The target is thioredoxin from Sarcocystidae: MPVHHVTTEAQFKSLIEENEMVLVDFYAVWCGPCRQVAPLVEAMSEKPEYAKVKFVKIDVDELADVAEREEINAMPTFKLFKQGKAVDTVLGANAERVEEMVKKHL

The starting design is an 88-residue minibinder: NKIKEIAELAKNGKYEEAFKKLEELIEDEKLKKIAKRLYRKEKKIKDGKIKPSAYEHAKLQTPEYARMMLKENLLKFVKYVEEKLAQQ

In silico complex, binder last:
Amino acid sequence: MPVHHVTTEAQFKSLIEENEMVLVDFYAVWCGPCRQVAPLVEAMSEKPEYAKVKFVKIDVDELADVAEREEINAMPTFKLFKQGKAVDTVLGANAERVEEMVKKHL
Amino acid sequence: NKIKEIAELAKNGKYEEAFKKLEELIEDEKLKKIAKRLYRKEKKIKDGKIKPSAYEHAKLQTPEYARMMLKENLLKFVKYVEEKLAQQ
Repeated sequence: MPVHHVTTEAQFKSLIEENEMVLVDFYAVWCGPCRQVAPLVEAMSEKPEYAKVKFVKIDVDELADVAEREEINAMPTFKLFKQGKAVDTVLGANAERVEEMVKKHL
Repeated sequence: NKIKEIAELAKNGKYEEAFKKLEELIEDEKLKKIAKRLYRKEKKIKDGKIKPSAYEHAKLQTPEYARMMLKENLLKFVKYVEEKLAQQ
């Protein structure tokens, strides 16, 4: 599934409540490493082994209140939500660590 | 030039001055809001209102780490502003 660009807090809340697992890419448009890692996350989202994981992205400037509440201090930050609760985090543009995190919680 | 001066201020930890000069340089309201948000993060760091990550060790939430990330984020933002001005 393609990475879903979340633009409202209501969308974000619905997605983490309605999906068993959600991986959130917190990014900024001014963040070079964020742009570099995004294609690798998109490729990961298409793998059949992650079919039950909803992949989403949040622009920290567009949804600043969400980013503040989720304590995002560095970009990119990847947070994994399971059954509506944040259960793990990867800091930085490391697609391998992100994939390891997702597998750990499957 | 002004961008280079702002970058040097950021590298030297003079964030308030860097943010003031950035705000004066930026005409785009969206970019101004981003600059103000980054400045608010600097104030939170000064006030000691940094929360630890539940899933990462203390170095990611120490004042030292937070200052490093703010500096890196500000420098990235300054470079982005430079790119946007060059497109005008």

The site centres on the target's Trp30, a loop residue whose indole ring is contacted by binder Ile34 and Leu38 from helix 3 and by Asn73, Lys76, Phe77 and Tyr80 from helix 4. The target also offers the acidic Asp61 and Glu68, a stretch from Glu71 to Met75, and a strand from Ala86 to Leu91. Both chains have an Asn73, so I specify which one I mean.

Every change is made to the binder and compared with the incumbent, the best design so far. The structures and the shifts in binding all come from computation, and no experiment has checked them.

## Asparagine 73 to threonine

Changing asparagine 73 to threonine is predicted to diminish binding. The binder's asparagine lies against target Trp30 and hydrogen-bonds to the backbone of target Asn73. The variant has no reliable pose, so I can only infer that threonine, branched and shorter in reach, fits this spot poorly.

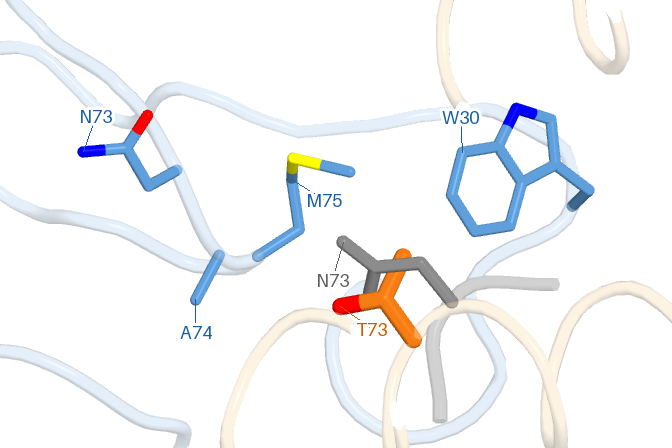
Binder asparagine 73 (gray) to threonine (orange), with target Trp30, Asn73, Ala74 and Met75 in blue. Dashes in these pictures mark polar contacts in a single prediction; a bond that most other predictions lack is treated as absent in the text.

## Lysine 51 to isoleucine

Predicted binding stays about level when lysine 51 goes to isoleucine. Either side chain rests against target Glu71 from this binder loop, which suggests that the positive charge contributes little.

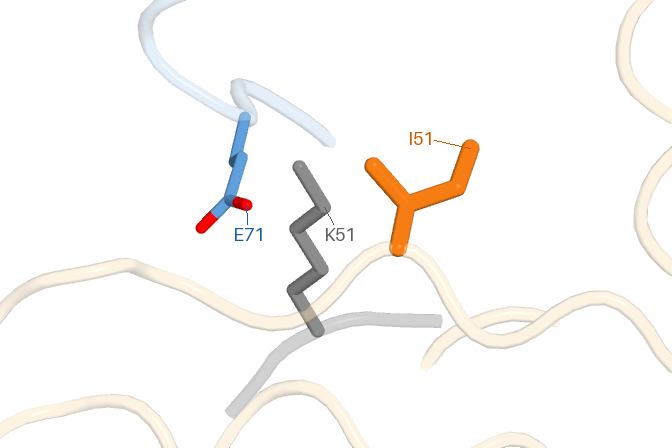
Binder lysine 51 to isoleucine, beside target Glu71.

## Lysine 51 to asparagine

Taking lysine 51 to asparagine also leaves predicted binding essentially unchanged. The contact with target Glu71 persists, so charged, hydrophobic and neutral polar residues all seem acceptable here. The lysine stays.

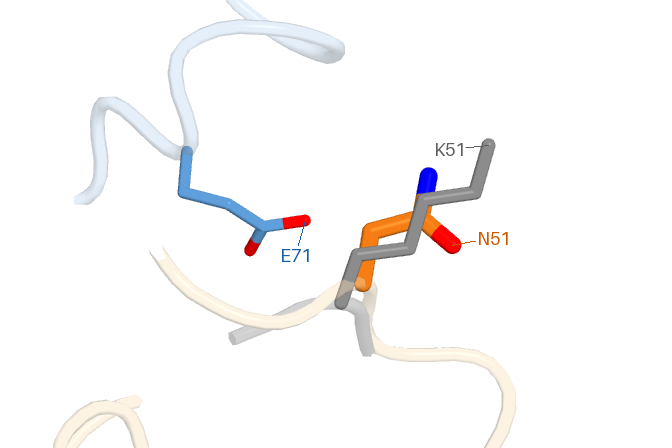
Binder lysine 51 to asparagine near target Glu71, with the old binder superimposed on the new pose.

## Tyrosine 80 to arginine

The change of tyrosine 80 to arginine is predicted to diminish binding sharply. From helix 4, the tyrosine ring covers target Val29 and Trp30. The variant cannot be placed with confidence, but a flexible, charged side chain is probably a poor substitute on that nonpolar surface.

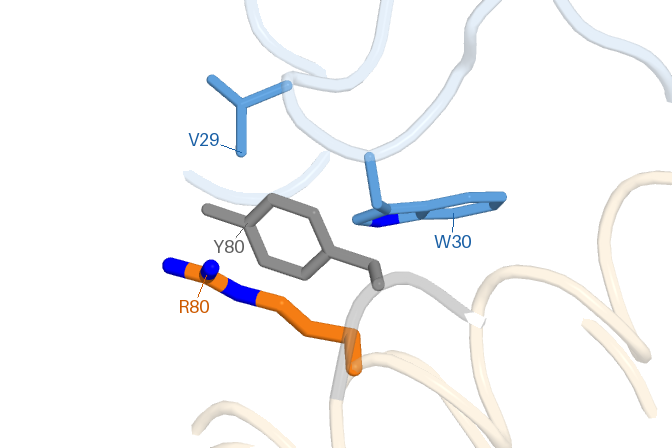
Binder tyrosine 80 to arginine, with target Val29 and Trp30.

## Glutamine 61 to tyrosine

With glutamine 61 changed to tyrosine, binding is predicted to hold steady. The glutamine, in a binder loop, only grazes target Asn73, whereas tyrosine lies against it and forms a hydrogen bond. The contacts do not explain why this earns nothing, and the change is not kept.

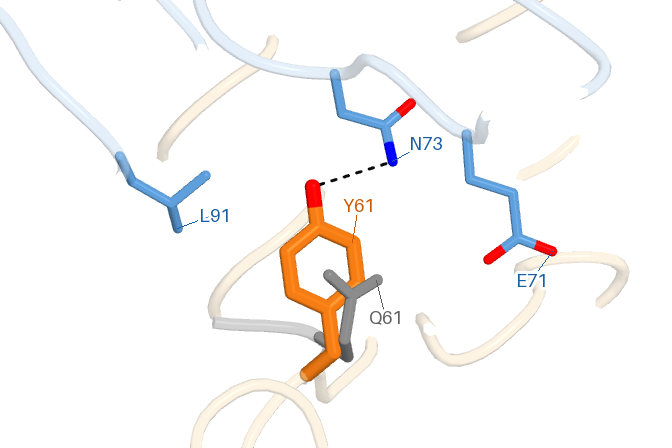
Binder glutamine 61 to tyrosine, with target Glu71, Asn73 and Leu91.

## Asparagine 73 to glutamine

Lengthening asparagine 73 to glutamine is predicted to diminish binding. Glutamine keeps the contact with target Trp30 and the bond to the backbone of target Asn73, and it also reaches target Met75. Elsewhere, binder His57 and Ala58 meet target Val90 and Leu91, while binder Lys51 and Lys76 leave target Glu71 and Trp30. The extra methylene may force a less favorable fit on the rest of the interface.

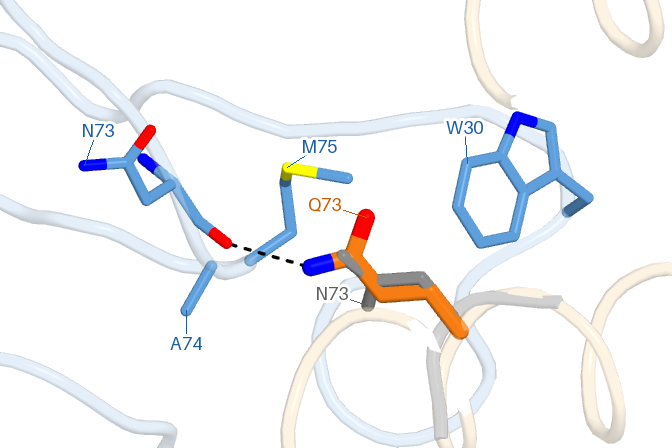
Binder asparagine 73 to glutamine, with target Trp30, Asn73, Ala74 and Met75.

## Asparagine 73 to leucine

Predicted binding is diminished by changing asparagine 73 to leucine. Leucine is similar in size, but its side chain cannot hydrogen-bond to the target backbone. No trustworthy pose emerges, though together with threonine and glutamine the result suggests that both shape and polarity matter.

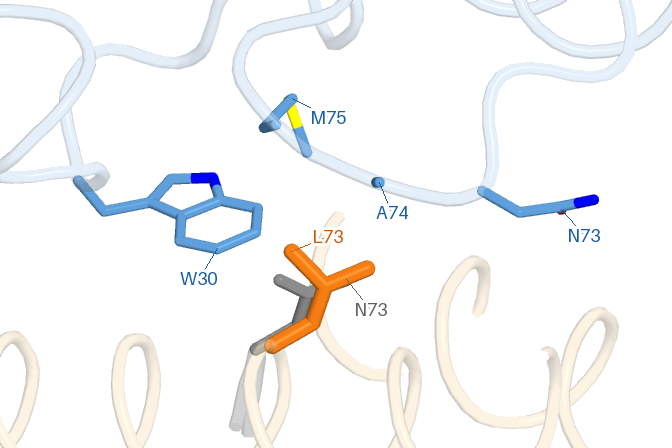
Binder asparagine 73 to leucine, with target Trp30, Asn73, Ala74 and Met75.

## Leucine 38 to alanine

Trimming leucine 38 to alanine is predicted to diminish binding greatly. The leucine presses on target Trp30 from helix 3. The variant's placement is uncertain, but a lone methyl group would probably leave a gap beside the indole.

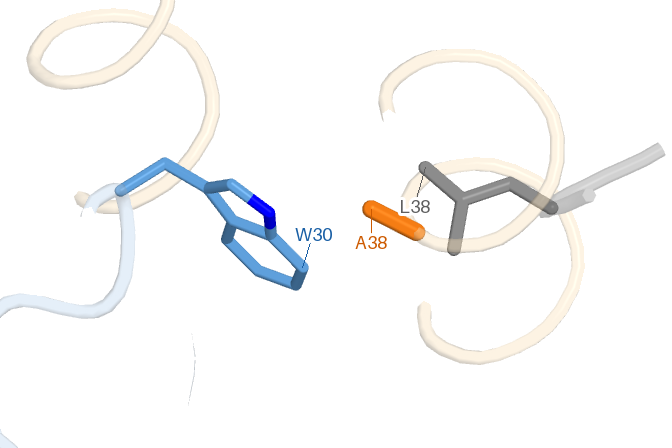
Binder leucine 38 to alanine, beside target Trp30.

## Glutamate 56 to isoleucine

Switching glutamate 56 to isoleucine makes little difference to predicted binding. This loop glutamate has no consistent partner, and isoleucine merely brushes target Lys79 and Thr89. Binder Arg37 adds packing against target Asp61, to no evident benefit. The starting design remains the incumbent.

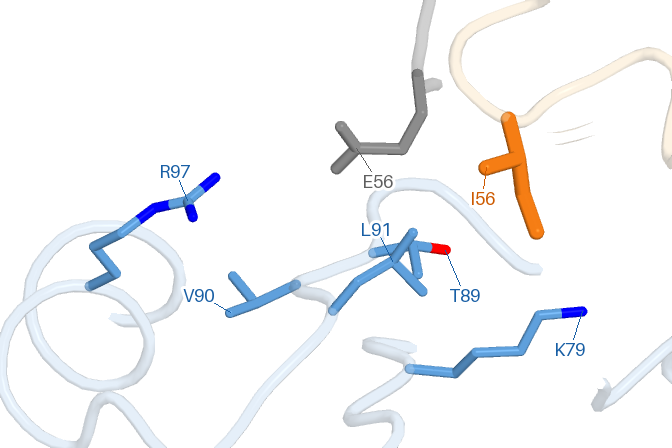
Binder glutamate 56 to isoleucine, with target Lys79, Thr89, Val90, Leu91 and Arg97.

## Lysine 76 to serine

Changing lysine 76 to serine is predicted to boost binding greatly, and this variant becomes the incumbent. Serine keeps the contact from helix 4 to target Trp30 and adds a hydrogen bond to the backbone of target Gly32.

The whole binder also shifts. Its Glu56 forms a salt bridge with target Lys104, and its His57 makes a backbone hydrogen bond to target Asp88. In exchange, binder Met69 leaves target Ala74, and binder Asn73 loses its bond to the backbone of target Asn73. The smaller side chain plausibly lets the binder settle differently, so the gain may extend well beyond serine's own bond.

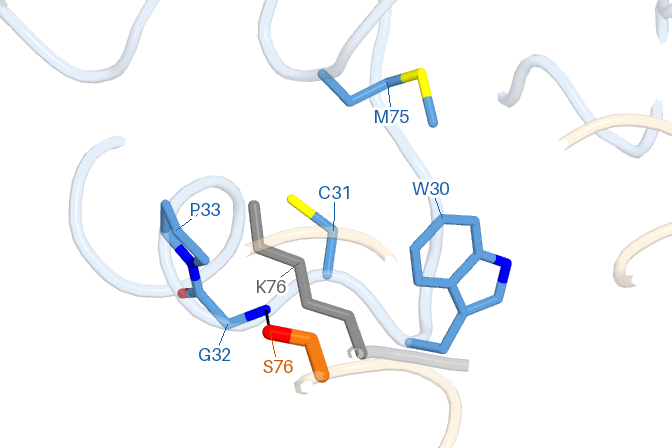
Binder lysine 76 to serine, with target Trp30, Cys31, Gly32, Pro33 and Met75.

## Lysine 41 to tyrosine

A boost in binding is predicted for lysine 41 to tyrosine, which joins Ser76 in the incumbent. The lysine, on helix 3, bonds to the backbone of target Ile72 and touches target Asn73. Tyrosine gives up that bond and lies across target Asn73 and Ala74, suggesting that a flat ring suits this loop.

Other contacts may contribute: binder Arg37 now bonds to the backbone of target Val60, binder Lys44 bonds to target Asn73, and binder His57 meets target Arg97.

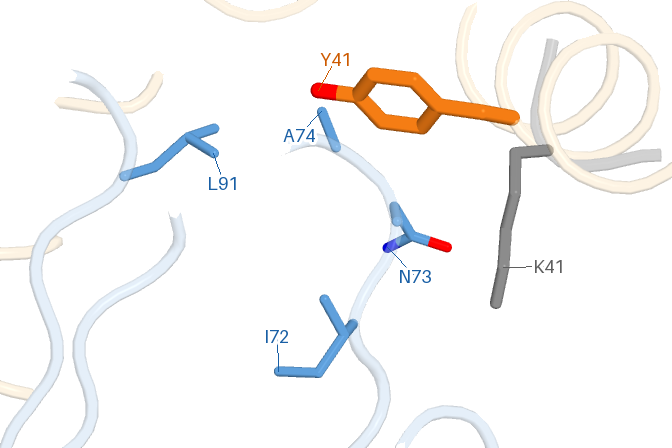
Binder lysine 41 to tyrosine, with target Ile72, Asn73, Ala74 and Leu91.

## Tyrosine 55 to glycine

Cutting tyrosine 55 to glycine leaves predicted binding much as it is. The loop tyrosine runs along the target strand from Ala86 to Thr89, while glycine only skims Val87 and Asp88. Its neighbors may compensate, since binder His57 gains contact with target Val90 and the backbone of binder Ala58 bonds to target Asp88 and Thr89. The incumbent keeps Tyr55.

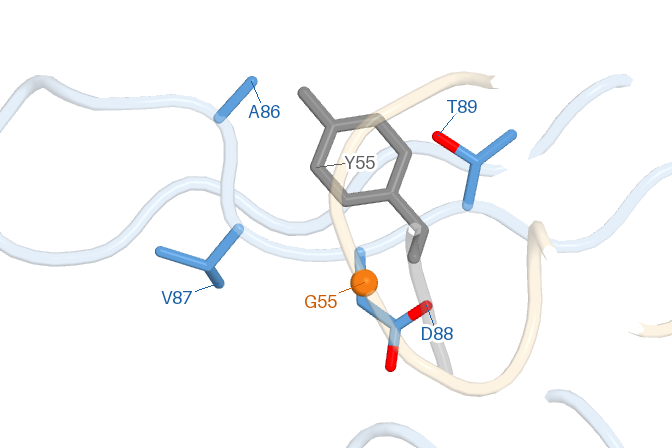
Binder tyrosine 55 to glycine, with target Ala86, Val87, Asp88 and Thr89.

## Asparagine 73 to aspartate

Converting asparagine 73 to aspartate is predicted to diminish binding. In the incumbent, this asparagine touches target Trp30, Ala74 and Met75 and bonds to the Met75 backbone. Aspartate retains a bond there but loses the packing against Met75.

Binder Leu38, Arg37 and His57 also lose contacts with target Trp30, Val60 and Arg97 respectively, although binder Ala58 gains a hold on target Thr89. A charge is likely costly in such an enclosed spot, where a neutral amide sheds water more easily.

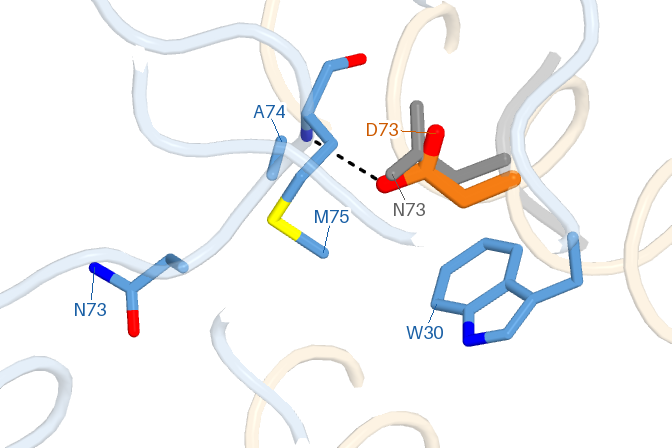
Binder asparagine 73 to aspartate, with target Trp30, Asn73, Ala74 and Met75.

## Alanine 66 to histidine

Enlarging alanine 66 to histidine is predicted to boost binding, so it is carried forward with Ser76 and Tyr41. The alanine, on helix 4, makes no lasting target contact, and histidine only just reaches target Leu91. Meanwhile, binder His57 trades packing against target Arg97 for Val90. These small differences do not clearly explain the gain.

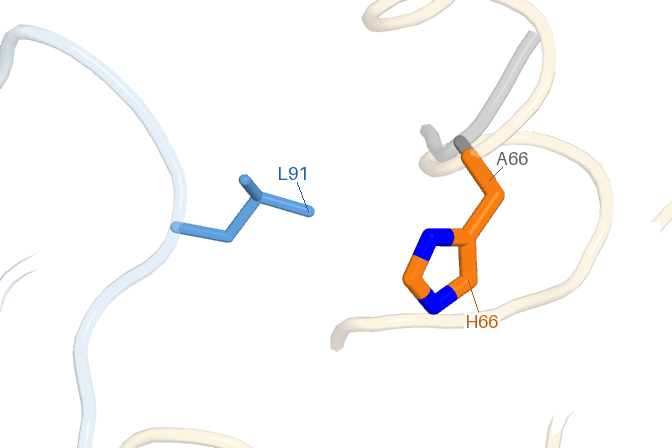
Binder alanine 66 to histidine, near target Leu91.

## Tyrosine 41 to methionine

Binding is predicted to diminish when tyrosine 41 goes to methionine. Methionine still touches target Asn73 but misses target Ala74, as binder Met69 and Asn73 now do too, and binder Arg37 loses its bond to target Val60. New contacts from binder Ile50 to target Asn73, and from binder Gln61 and His66 to target Leu91, apparently fall short. With both lysine and methionine trailing tyrosine, a ring seems preferable to a flexible chain.

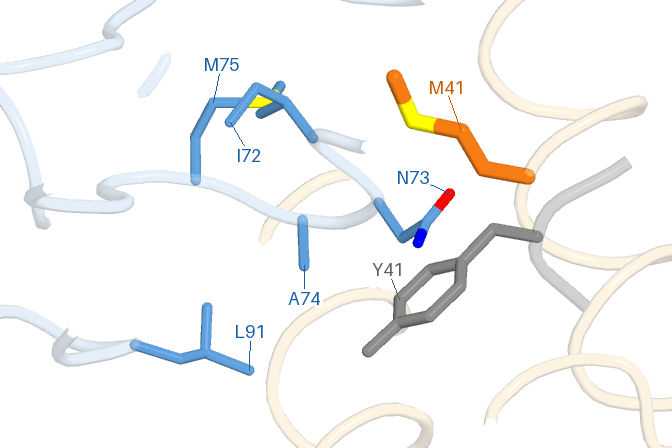
Binder tyrosine 41 to methionine, with target Ile72, Asn73, Ala74, Met75 and Leu91.

## Tyrosine 65 to phenylalanine

No appreciable shift in binding is predicted for tyrosine 65 to phenylalanine. Both rings sit against target Leu91 from helix 4, and only tyrosine bonds to its backbone. That bond appears dispensable, perhaps because it merely replaces one to water. The incumbent stands.

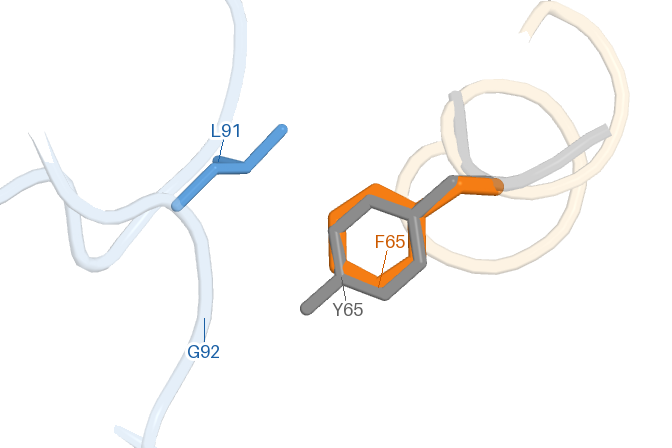
Binder tyrosine 65 to phenylalanine, with target Leu91 and Gly92.

## What the predictions favor

The best design overall combines lysine 76 to serine, lysine 41 to tyrosine and alanine 66 to histidine. Its interface is modelled with confidence, and it is predicted to bind far better than the start.

Its sequence is: NKIKEIAELAKNGKYEEAFKKLEELIEDEKLKKIAKRLYRYEKKIKDGKIKPSAYEHAKLQTPEYHRMMLKENLLSFVKYVEEKLAQQ

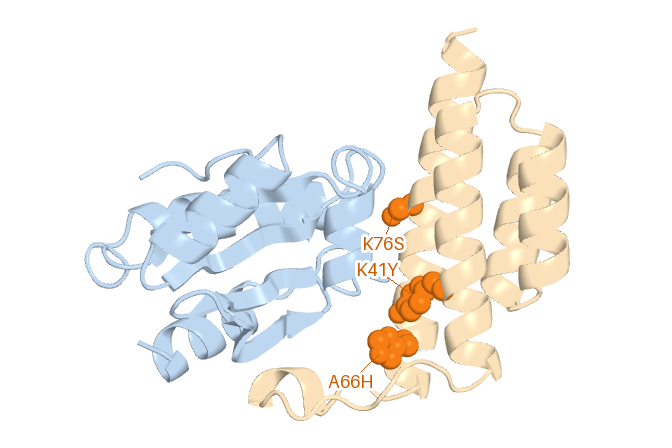
The final complex, with the target in pale blue, the binder in pale orange and the side chains that differ from the start as orange spheres.

The predictions favor bulky hydrophobic cover around target Trp30, especially from binder Leu38 and Tyr80. Binder Ile34 and Phe77 share that surface but are untested. Serine is strongly preferred to lysine at binder position 76, although it is not among the final model's steady contacts, so its value may lie in making room.

Against the target loop from Asn73 to Met75, the favored binder residues are an aromatic tyrosine at 41 and a compact, neutral asparagine at 73. Near target Leu91, histidine is preferred to alanine at binder position 66, and either ring serves at 65. Binder loop positions 51, 55, 56 and 61 tolerate the changes tried, though Glu56 is tested only before its salt bridge forms.

The binder changes to avoid, on these predictions, are shrinking Leu38, putting arginine in place of Tyr80, using a flexible chain at 41, restoring lysine at 76, and altering the length, shape or charge of Asn73.